# Tuning a minibinder against an Actinomyces repeat protein

The target is a tetratricopeptide repeat protein from Actinomyces, or possibly one domain of it.

Target sequence: GDMDQAQHMYQQAIEANPNDAIILGNYAQILFAKSDDKKAISLAEKAISLASDDEKPLLAECHFYLFAHSPKHRKESGRALKTLLGDGATTGNWPFEMNLERLRREEDPRLNLLEAAARTLGDGNTSQLDAFKEWRDL

Starting binder, 84 residues: MEEKKKILEELYEIAEKLLEKFPESEQAEALKELIENKEDFSIDELIEKIFVIFIFYFSEYRKKFGNGGFLYKSFQKLFERYSQ

Predicted starting complex, target first:
């Protein structure tokens, strides 16, 4: 088991349906977790561009990945995520554990913020983010 | 081999629940047919074909019901185990 097996299966799916925003976003999540950030960013950006207005949970997920794993997108996706959460978007029980686990292994100084963001995506309680200066400044 | 058989058994459990919860999916007939013809495939081929079907099935499920729920979480964990 390695990156090639995951890429092969998702590449088959994307070849069959290249503009499925959900598949693109789900693949981006896996690639971010495995630190293939260049490809993951490209897929997340495409997923965001293709997502319909009714796919707010997918938008929130993709902006979370970019906010967590892409310094270039930190401000833009952080603001988009803040707006989506403020408007009541939630992702339910969507699993973010693989992304948070990466941040823990990396000893990322933003881990507590991103753990709080993931919890807020699940429970809708935006007040748990108010303690973080980075979040307040978005 | 023994880990792969365990993964396959868990994939069958997810498949059963997907077929029960969302039988009208475009993927339902392909999934049923694959499982009915499982002896035509090596264990790796079967696992990978089921995973590819699941990628489409969960995308369709999410479009209809809003998220993948606990079934998607189970799929993602199996995907990680197999792809390690």
């Amino acid at each position: 088991g390695d990156m090639d097996q995951a890429q092969h299966m998702y590449q088959q799916a994307i070849e069959a349906n290249p503009n499925d925003a959900i598949i693109l976003g789900n693949y981006a999540q896996i690639l971010f977790a495995k630190s293939d950030d260049k490809k993951a960013i490209s897929l997340a950006e495409k997923a965001i561009s293709l997502a319909s207005d009714d796919e707010k949970p997918l938008l929130a997920e993709c902006h979370f990945y970019l906010f967590a794993h892409s310094p270039k997108h930190r401000k833009e996706s952080g603001r988009a995520l803040k707006t989506l959460l403020g408007d009541g978007a939630t992702t339910g029980n969507w699993p973010f554990e693989m992304n948070l686990e990466r941040l823990r292994r990396e000893e990322d100084p933003r881990l507590n913020l991103l753990e709080a963001a993931a919890r807020t995506l699940g429970d809708g309680n935006t007040s748990q983010l108010d303690a973080f200066k980075e979040w307040r400044d978005l | 081999m023994e880990e792969k058989k365990k993964i396959l058994e868990e994939l069958y459990e997810i498949a059963e629940k997907l077929l029960e919860k969302f039988p009208e999916s475009e993927q339902a007939e392909a999934l049923k047919e694959l499982i009915e013809n499982k002896e035509d495939f090596s264990i790796d081929e079967l696992i990978e074909k089921i995973f590819v079907i699941f990628i489409f099935y969960f995308s369709e499920y999410r479009k209809k019901f809003g998220n993948g729920g606990f079934l998607y979480k189970s799929f993602q964990k199996l995907f990680e185990r197999y792809s390690q």

The site spans several helices and nearby loops. Target Ala6, Met9, Tyr10, Ala13, Ile22 and Ile23 offer a largely hydrophobic surface, as do Trp94, Pro95 and Met98, while Asp20, Glu61 and Glu97 add negative charge. The binder meets it with helices 3 and 4.

Every structure and outcome here is computed, and none is measured in a lab. Each step makes swaps in the running best binder, initially the starting design.

Step 1. Glu80→Lys and Ser83→Phe alter helix 4, where Glu80 rests on target Met98 and Ser83 grazes the target's N-terminal stretch. This form is predicted to perform far worse than the running best. Lys80 pairs with target Glu101 and Phe83 covers target Asp2, Gln5, Ala6 and Met9, but binder Lys73 loses its salt bridge to target Glu97, and binder Arg62 leaves target Leu58. The new contacts may come at the expense of better ones.

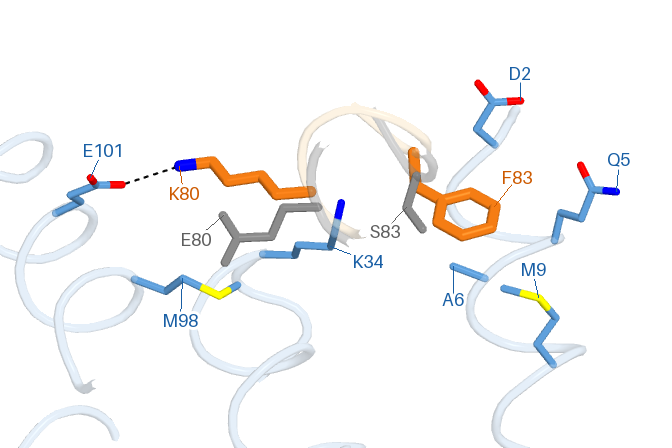
Ser83→Phe and Glu80→Lys, with old side chains in gray, new ones in orange, and target residues including Ala6, Met9, Met98 and Glu101 in blue. Dashes in these pictures mark polar contacts in a single prediction; the text goes by what most predictions agree on, which may be fewer bonds.

Step 2. Ser83→Gln and Gln84→Ser change the binder's tail, where both residues brush the target's N-terminal end. Predicted binding deteriorates. Gln83 lies against target Ala6 and hydrogen bonds to its backbone, while Ser84 stays marginal. These contacts don't explain the decline.

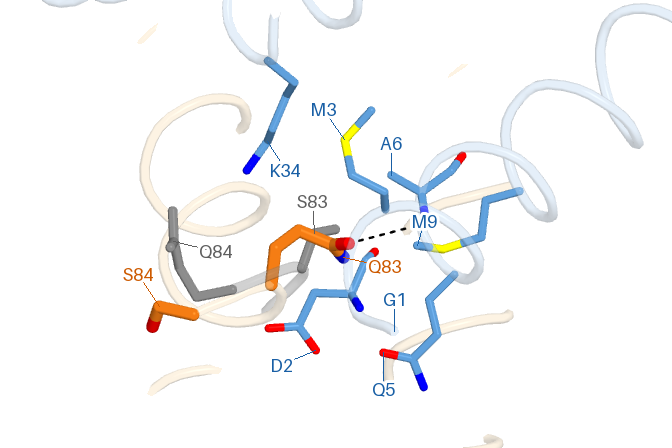
Ser83→Gln and Gln84→Ser near target Asp2, Gln5, Ala6 and Met9.

Step 3. Phe79→Ile replaces a ring nestled against target Ala6, Met9, Tyr10 and Ile30, and Glu80→Gln removes a charge beside target Met98. The pair is predicted to leave a poorer binder. Gln80 keeps its partner, but Ile79 holds only target Ile30, and binder Arg62 leaves target Leu58. A smaller, beta-branched side chain may fit poorly here.

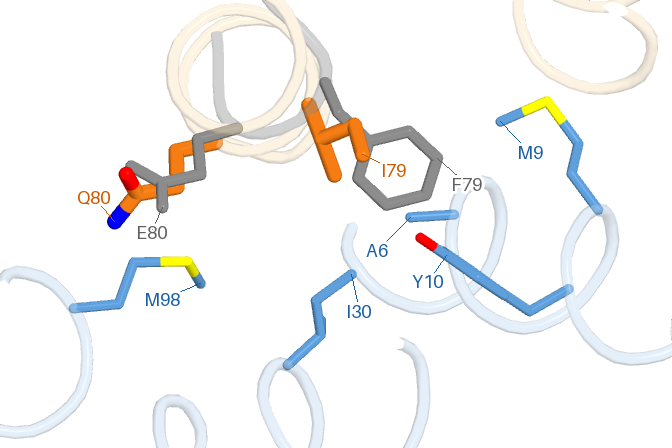
Phe79→Ile and Glu80→Gln with target Ala6, Met9, Tyr10, Ile30 and Met98.

Step 4. Arg62→His comes with Tyr82→Asn. Arg62 forms a salt bridge with target Glu61 and lies along target Ile22, Leu58 and Trp94, while Tyr82 skims target Gln5 and Met9. So here's the deal: predicted binding is far worse. His62 keeps those neighbors but trades the salt bridge for a hydrogen bond, and Asn82 stays peripheral. The lost charge is a plausible cause, though losing the tyrosine could also matter.

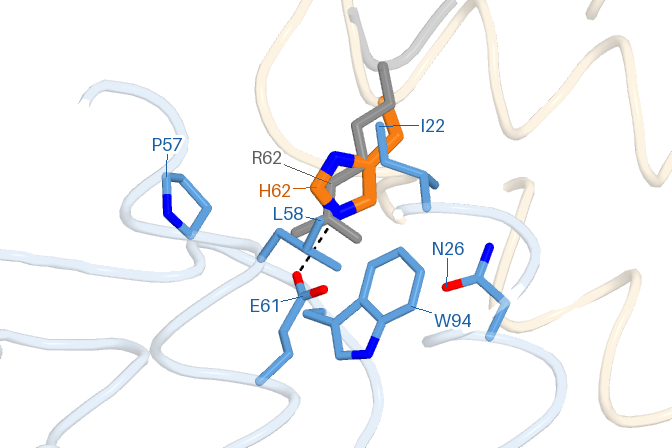
Arg62→His among target Ile22, Leu58, Glu61 and Trp94.

Step 5. Glu80→Asp shortens the acid on target Met98, and Gln84→Ser trims a residue just within reach of target Asp2. This form is expected to perform on a par with the running best, and it is not kept. Asp80 holds the old contact and adds a salt bridge to target Lys34, which may be worth little where water competes for both charges.

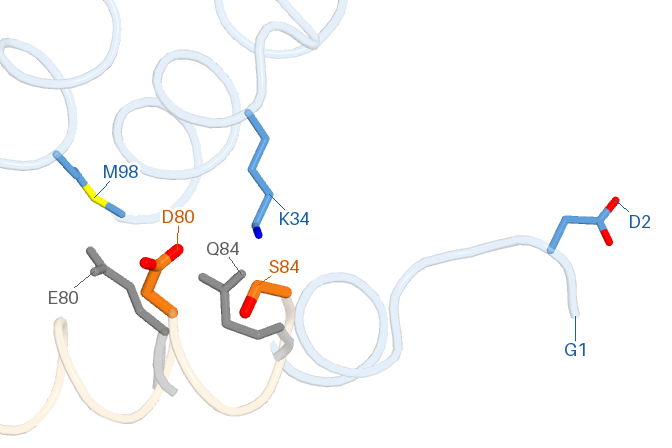
Glu80→Asp and Gln84→Ser with target Asp2, Lys34 and Met98.

Step 6. Phe51→Tyr adds a hydroxyl to a ring on target Met9, and Gln76→Met replaces an amide that hydrogen bonds to target Gln29 and touches target Met98. Modelled binding deteriorates sharply. Tyr51 keeps its contact and Met76 meets target Ile30 and Met98, but the hydrogen bond disappears, as does the bridge from binder Lys73 to target Glu97. Extra hydrophobic contact may not repay those polar losses.

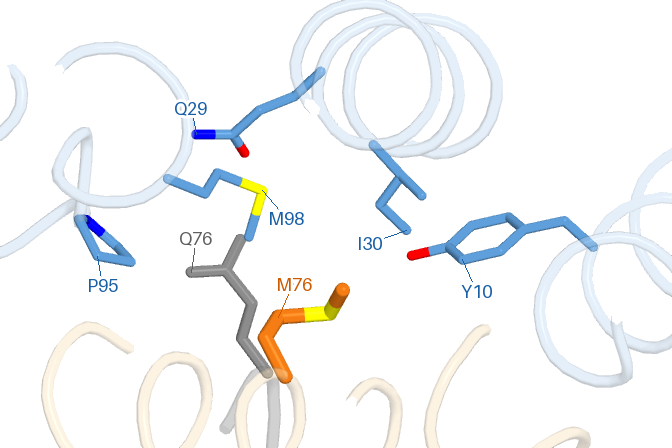
Gln76→Met beside target Gln29, Ile30 and Met98.

Step 7. Ile55→Lys changes a residue seated among target Met9, Tyr10, Ala13 and Ile23, and Gln84→Ser again trims the tail near target Asp2. The prediction is a much poorer binder, with no reliable placement on the target. Burying a charge in a hydrophobic patch is the likely problem.

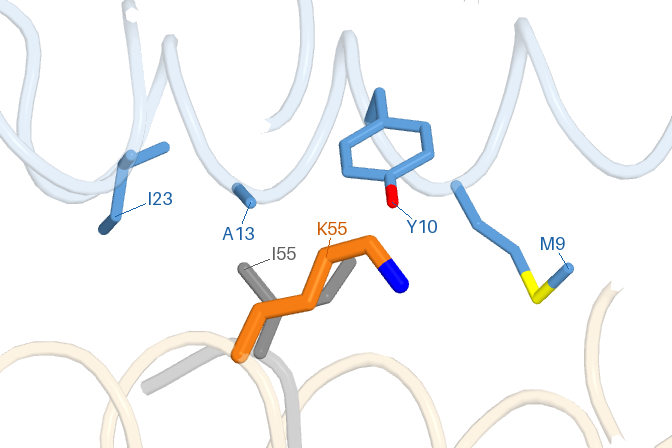
Ile55→Lys with target Met9, Tyr10, Ala13 and Ile23.

Step 8. Ile55→Leu reshapes the side chain in that same patch, while Glu80→Ala cuts back the one on target Met98. The upshot is far worse predicted binding. How the partners meet becomes uncertain. Leucine is just as greasy, so the patch may need isoleucine's particular shape, though the alanine could share the blame.

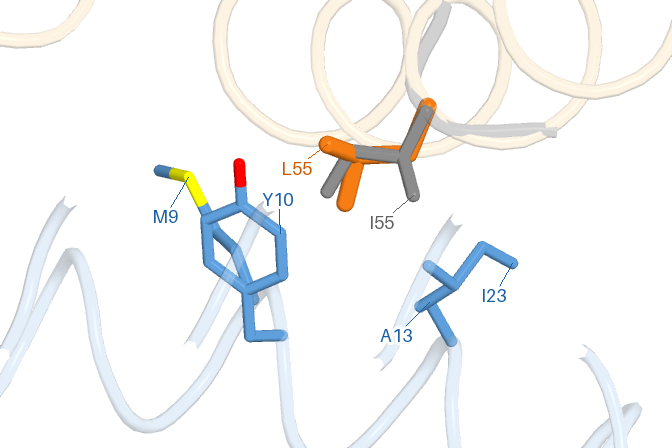
Ile55→Leu with target Met9, Tyr10, Ala13 and Ile23.

Step 9. Tyr72→Phe removes the hydroxyl from a ring touching target Asn26, Trp94 and Pro95, and Phe79→Ile again replaces the ring by target Ala6, Met9, Tyr10 and Ile30. This form is computed to perform far worse than the running best. Phe72 keeps its neighbors, but Ile79 hardly reaches the target, and binder Arg62 leaves target Leu58. Loose packing at 79 may contribute, as may the missing hydroxyl.

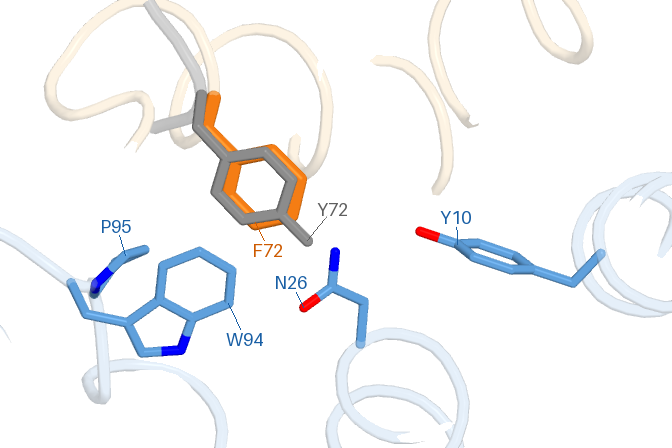
Tyr72→Phe against target Tyr10, Asn26, Trp94 and Pro95.

Step 10. Lys63→Ser replaces a residue that pairs with target Asp20 and leans on target Ile22, while Tyr72→Phe returns beside target Trp94 and Pro95. Predicted binding falls steeply, and no dependable arrangement of the complex emerges. Serine cannot supply the salt bridge, which may be the cause, but the two swaps cannot be separated.

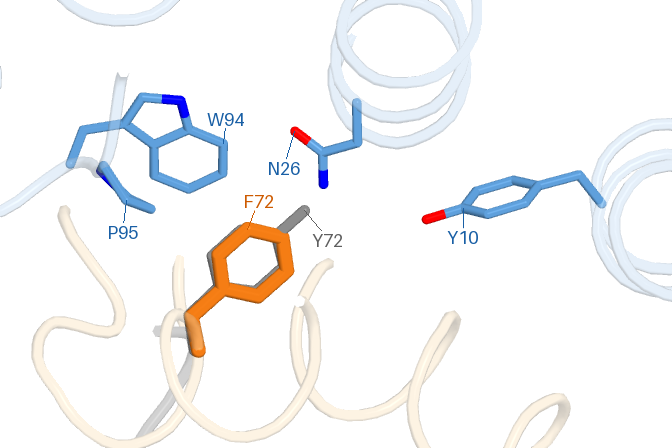
Tyr72→Phe with target Tyr10, Asn26, Trp94 and Pro95.

Step 11. Glu48→Asp shortens a side chain on target Met9. Ser59→Tyr enlarges one that hydrogen bonds to target Asp20 and tucks against target Ile22 and Ile23. Together they are predicted to leave a much poorer binder, whose position on the target is unclear. There is probably too little room for a ring at 59.

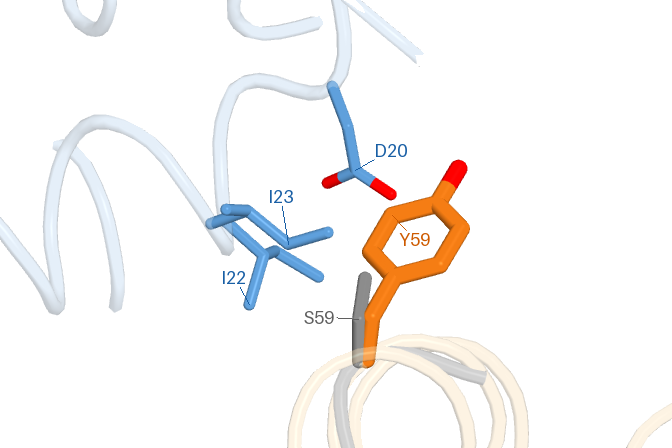
Ser59→Tyr, laid onto the earlier design's pose, with target Asp20, Ile22 and Ile23.

Step 12. Glu48→Asp now comes with Ser59→Arg, altering the same contacts around target Met9 and Asp20. Here's how it comes out: predicted binding is far worse. Arg59 forms a salt bridge with target Asp20, but binder Lys63 loses its own, binder Ile55 leaves target Ile23, and Asp48 only grazes target Met9. Bulk at 59 seems to disrupt its neighbors, although both variants also carry Asp48.

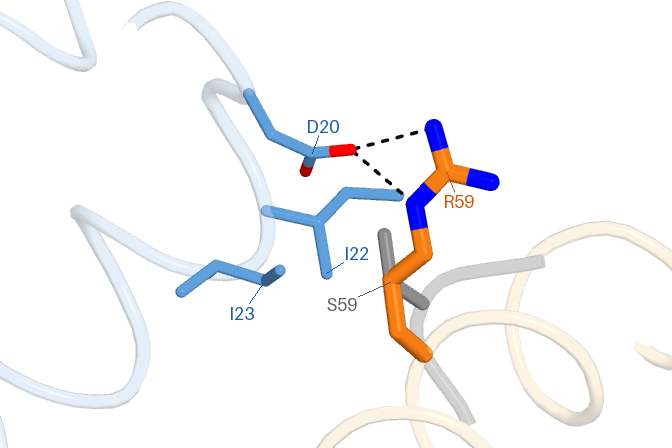
Ser59→Arg with target Asp20, Ile22 and Ile23.

Step 13. Glu29→Lys reverses a charge on helix 2 that has no regular target partner, and Gly69→Tyr adds a ring where helix 4 brushes target Asn93. This form is predicted to perform better, and it becomes the running best. Neither new residue touches the target consistently, so contacts don't explain the gain. Replacing a flexible glycine might steady the helix, or lysine might suit the target's overall negative charge.

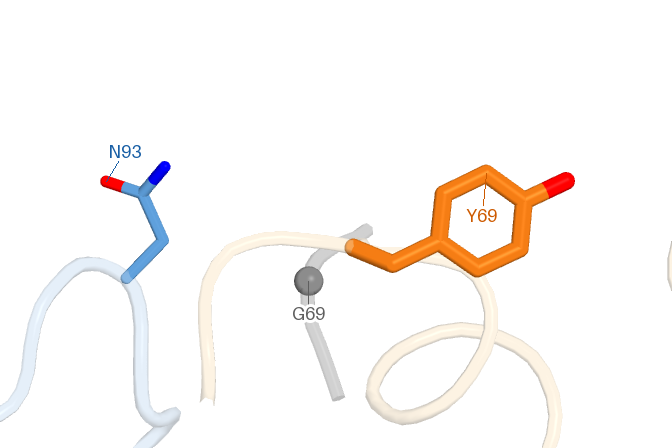
Gly69→Tyr near target Asn93.

Step 14. Tyr61→Ile changes a helix 3 residue with no lasting target contact, and Phe79→Leu replaces the ring on target Ala6, Met9, Tyr10 and Ile30. Predicted binding improves, and both swaps join the running best. Leu79 rests only on target Ala6, and binder Asn67 loses a hydrogen bond to the backbone of target Thr91, so the contacts offer no clear reason. Leucine suits helices better than isoleucine, but the gain could equally come from position 61.

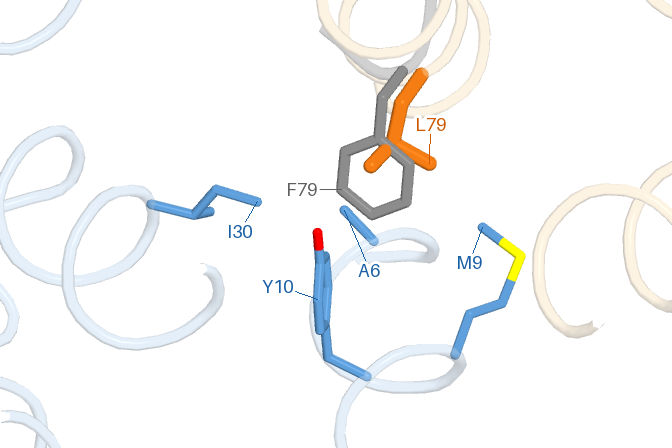
Phe79→Leu with target Ala6, Met9, Tyr10 and Ile30.

Step 15. Glu48→Ala cuts back the side chain on target Met9, and Phe75→Trp enlarges a ring that skims target Tyr10. The pair is predicted to leave a much poorer binder. Both new residues make only glancing contact. Alanine may leave the methionine uncovered, or tryptophan may crowd the binder's own core.

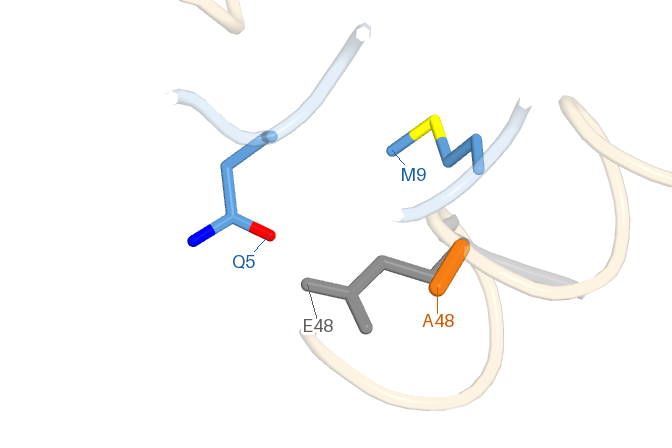
Glu48→Ala near target Gln5 and Met9.

Step 16. Lys38→Arg alters a helix 2 residue with no consistent target contact, and Glu48→Asn puts an amide in place of the acid on target Met9. So here's the deal: predicted binding is about the same, and the running best stays. Asn48 keeps that contact and hydrogen bonds to target Gln12, while binder Arg62 leaves target Trp94. Position 48 apparently doesn't need a charge.

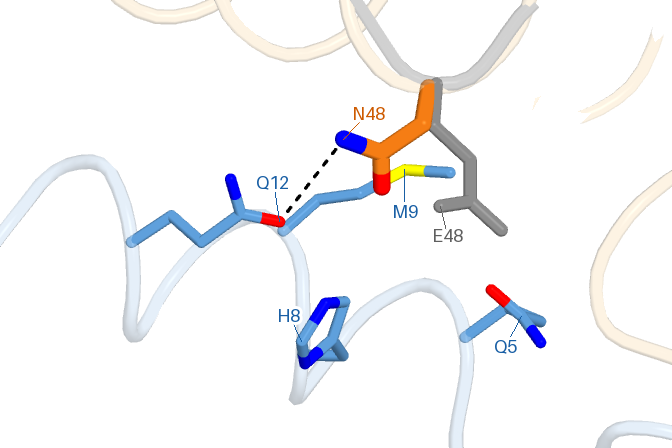
Glu48→Asn with target Gln5, His8, Met9 and Gln12.

The overall best design comes from step 14 and carries Glu29→Lys, Tyr61→Ile, Gly69→Tyr and Phe79→Leu. It is predicted to bind far better than the start, with a confidently modelled interface in which binder Tyr69 now lies against target Asn93 and Trp94.

Final sequence: MEEKKKILEELYEIAEKLLEKFPESEQAKALKELIENKEDFSIDELIEKIFVIFIFYFSEIRKKFGNGYFLYKSFQKLLERYSQ

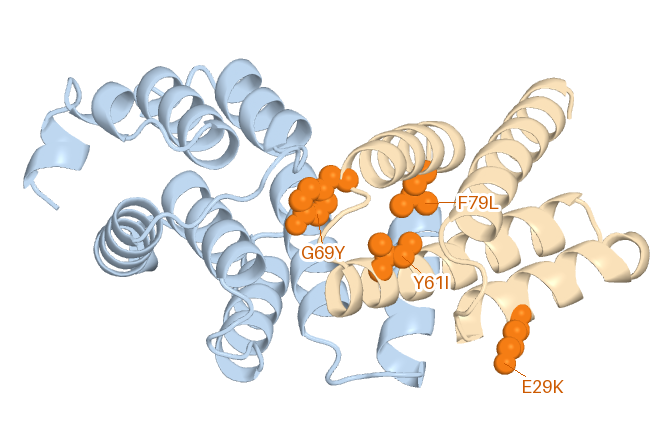
The final complex, with the target in pale blue, the binder in pale orange, and side chains that differ from the start as orange spheres.

So what does this target want? On binder helix 3, the predictions favor a hydrophobic face of Phe51, Val52, Ile55 and Phe56 over target Met9, Tyr10, Ala13 and Ile23, with glutamate or asparagine at 48 also reaching the methionine. Beside that face, they favor a small Ser59 and a positive Lys63 at target Asp20, and a positive Arg62 at target Glu61.

On binder helix 4, they favor tyrosines at 69 and 72 against the loop around target Trp94, Lys73 paired with target Glu97, the Gln76 amide at target Gln29, and Leu79 on target Ala6. Binder Lys29 and Ile61 belong to the favored combination without steadily touching the target.

The swaps all come in pairs, so single-position lessons are tentative. Still, the predictions argue against charge or a new shape at 55, bulk at 59, isoleucine at 79, phenylalanine at 72, and new contacts that cost the existing salt bridges.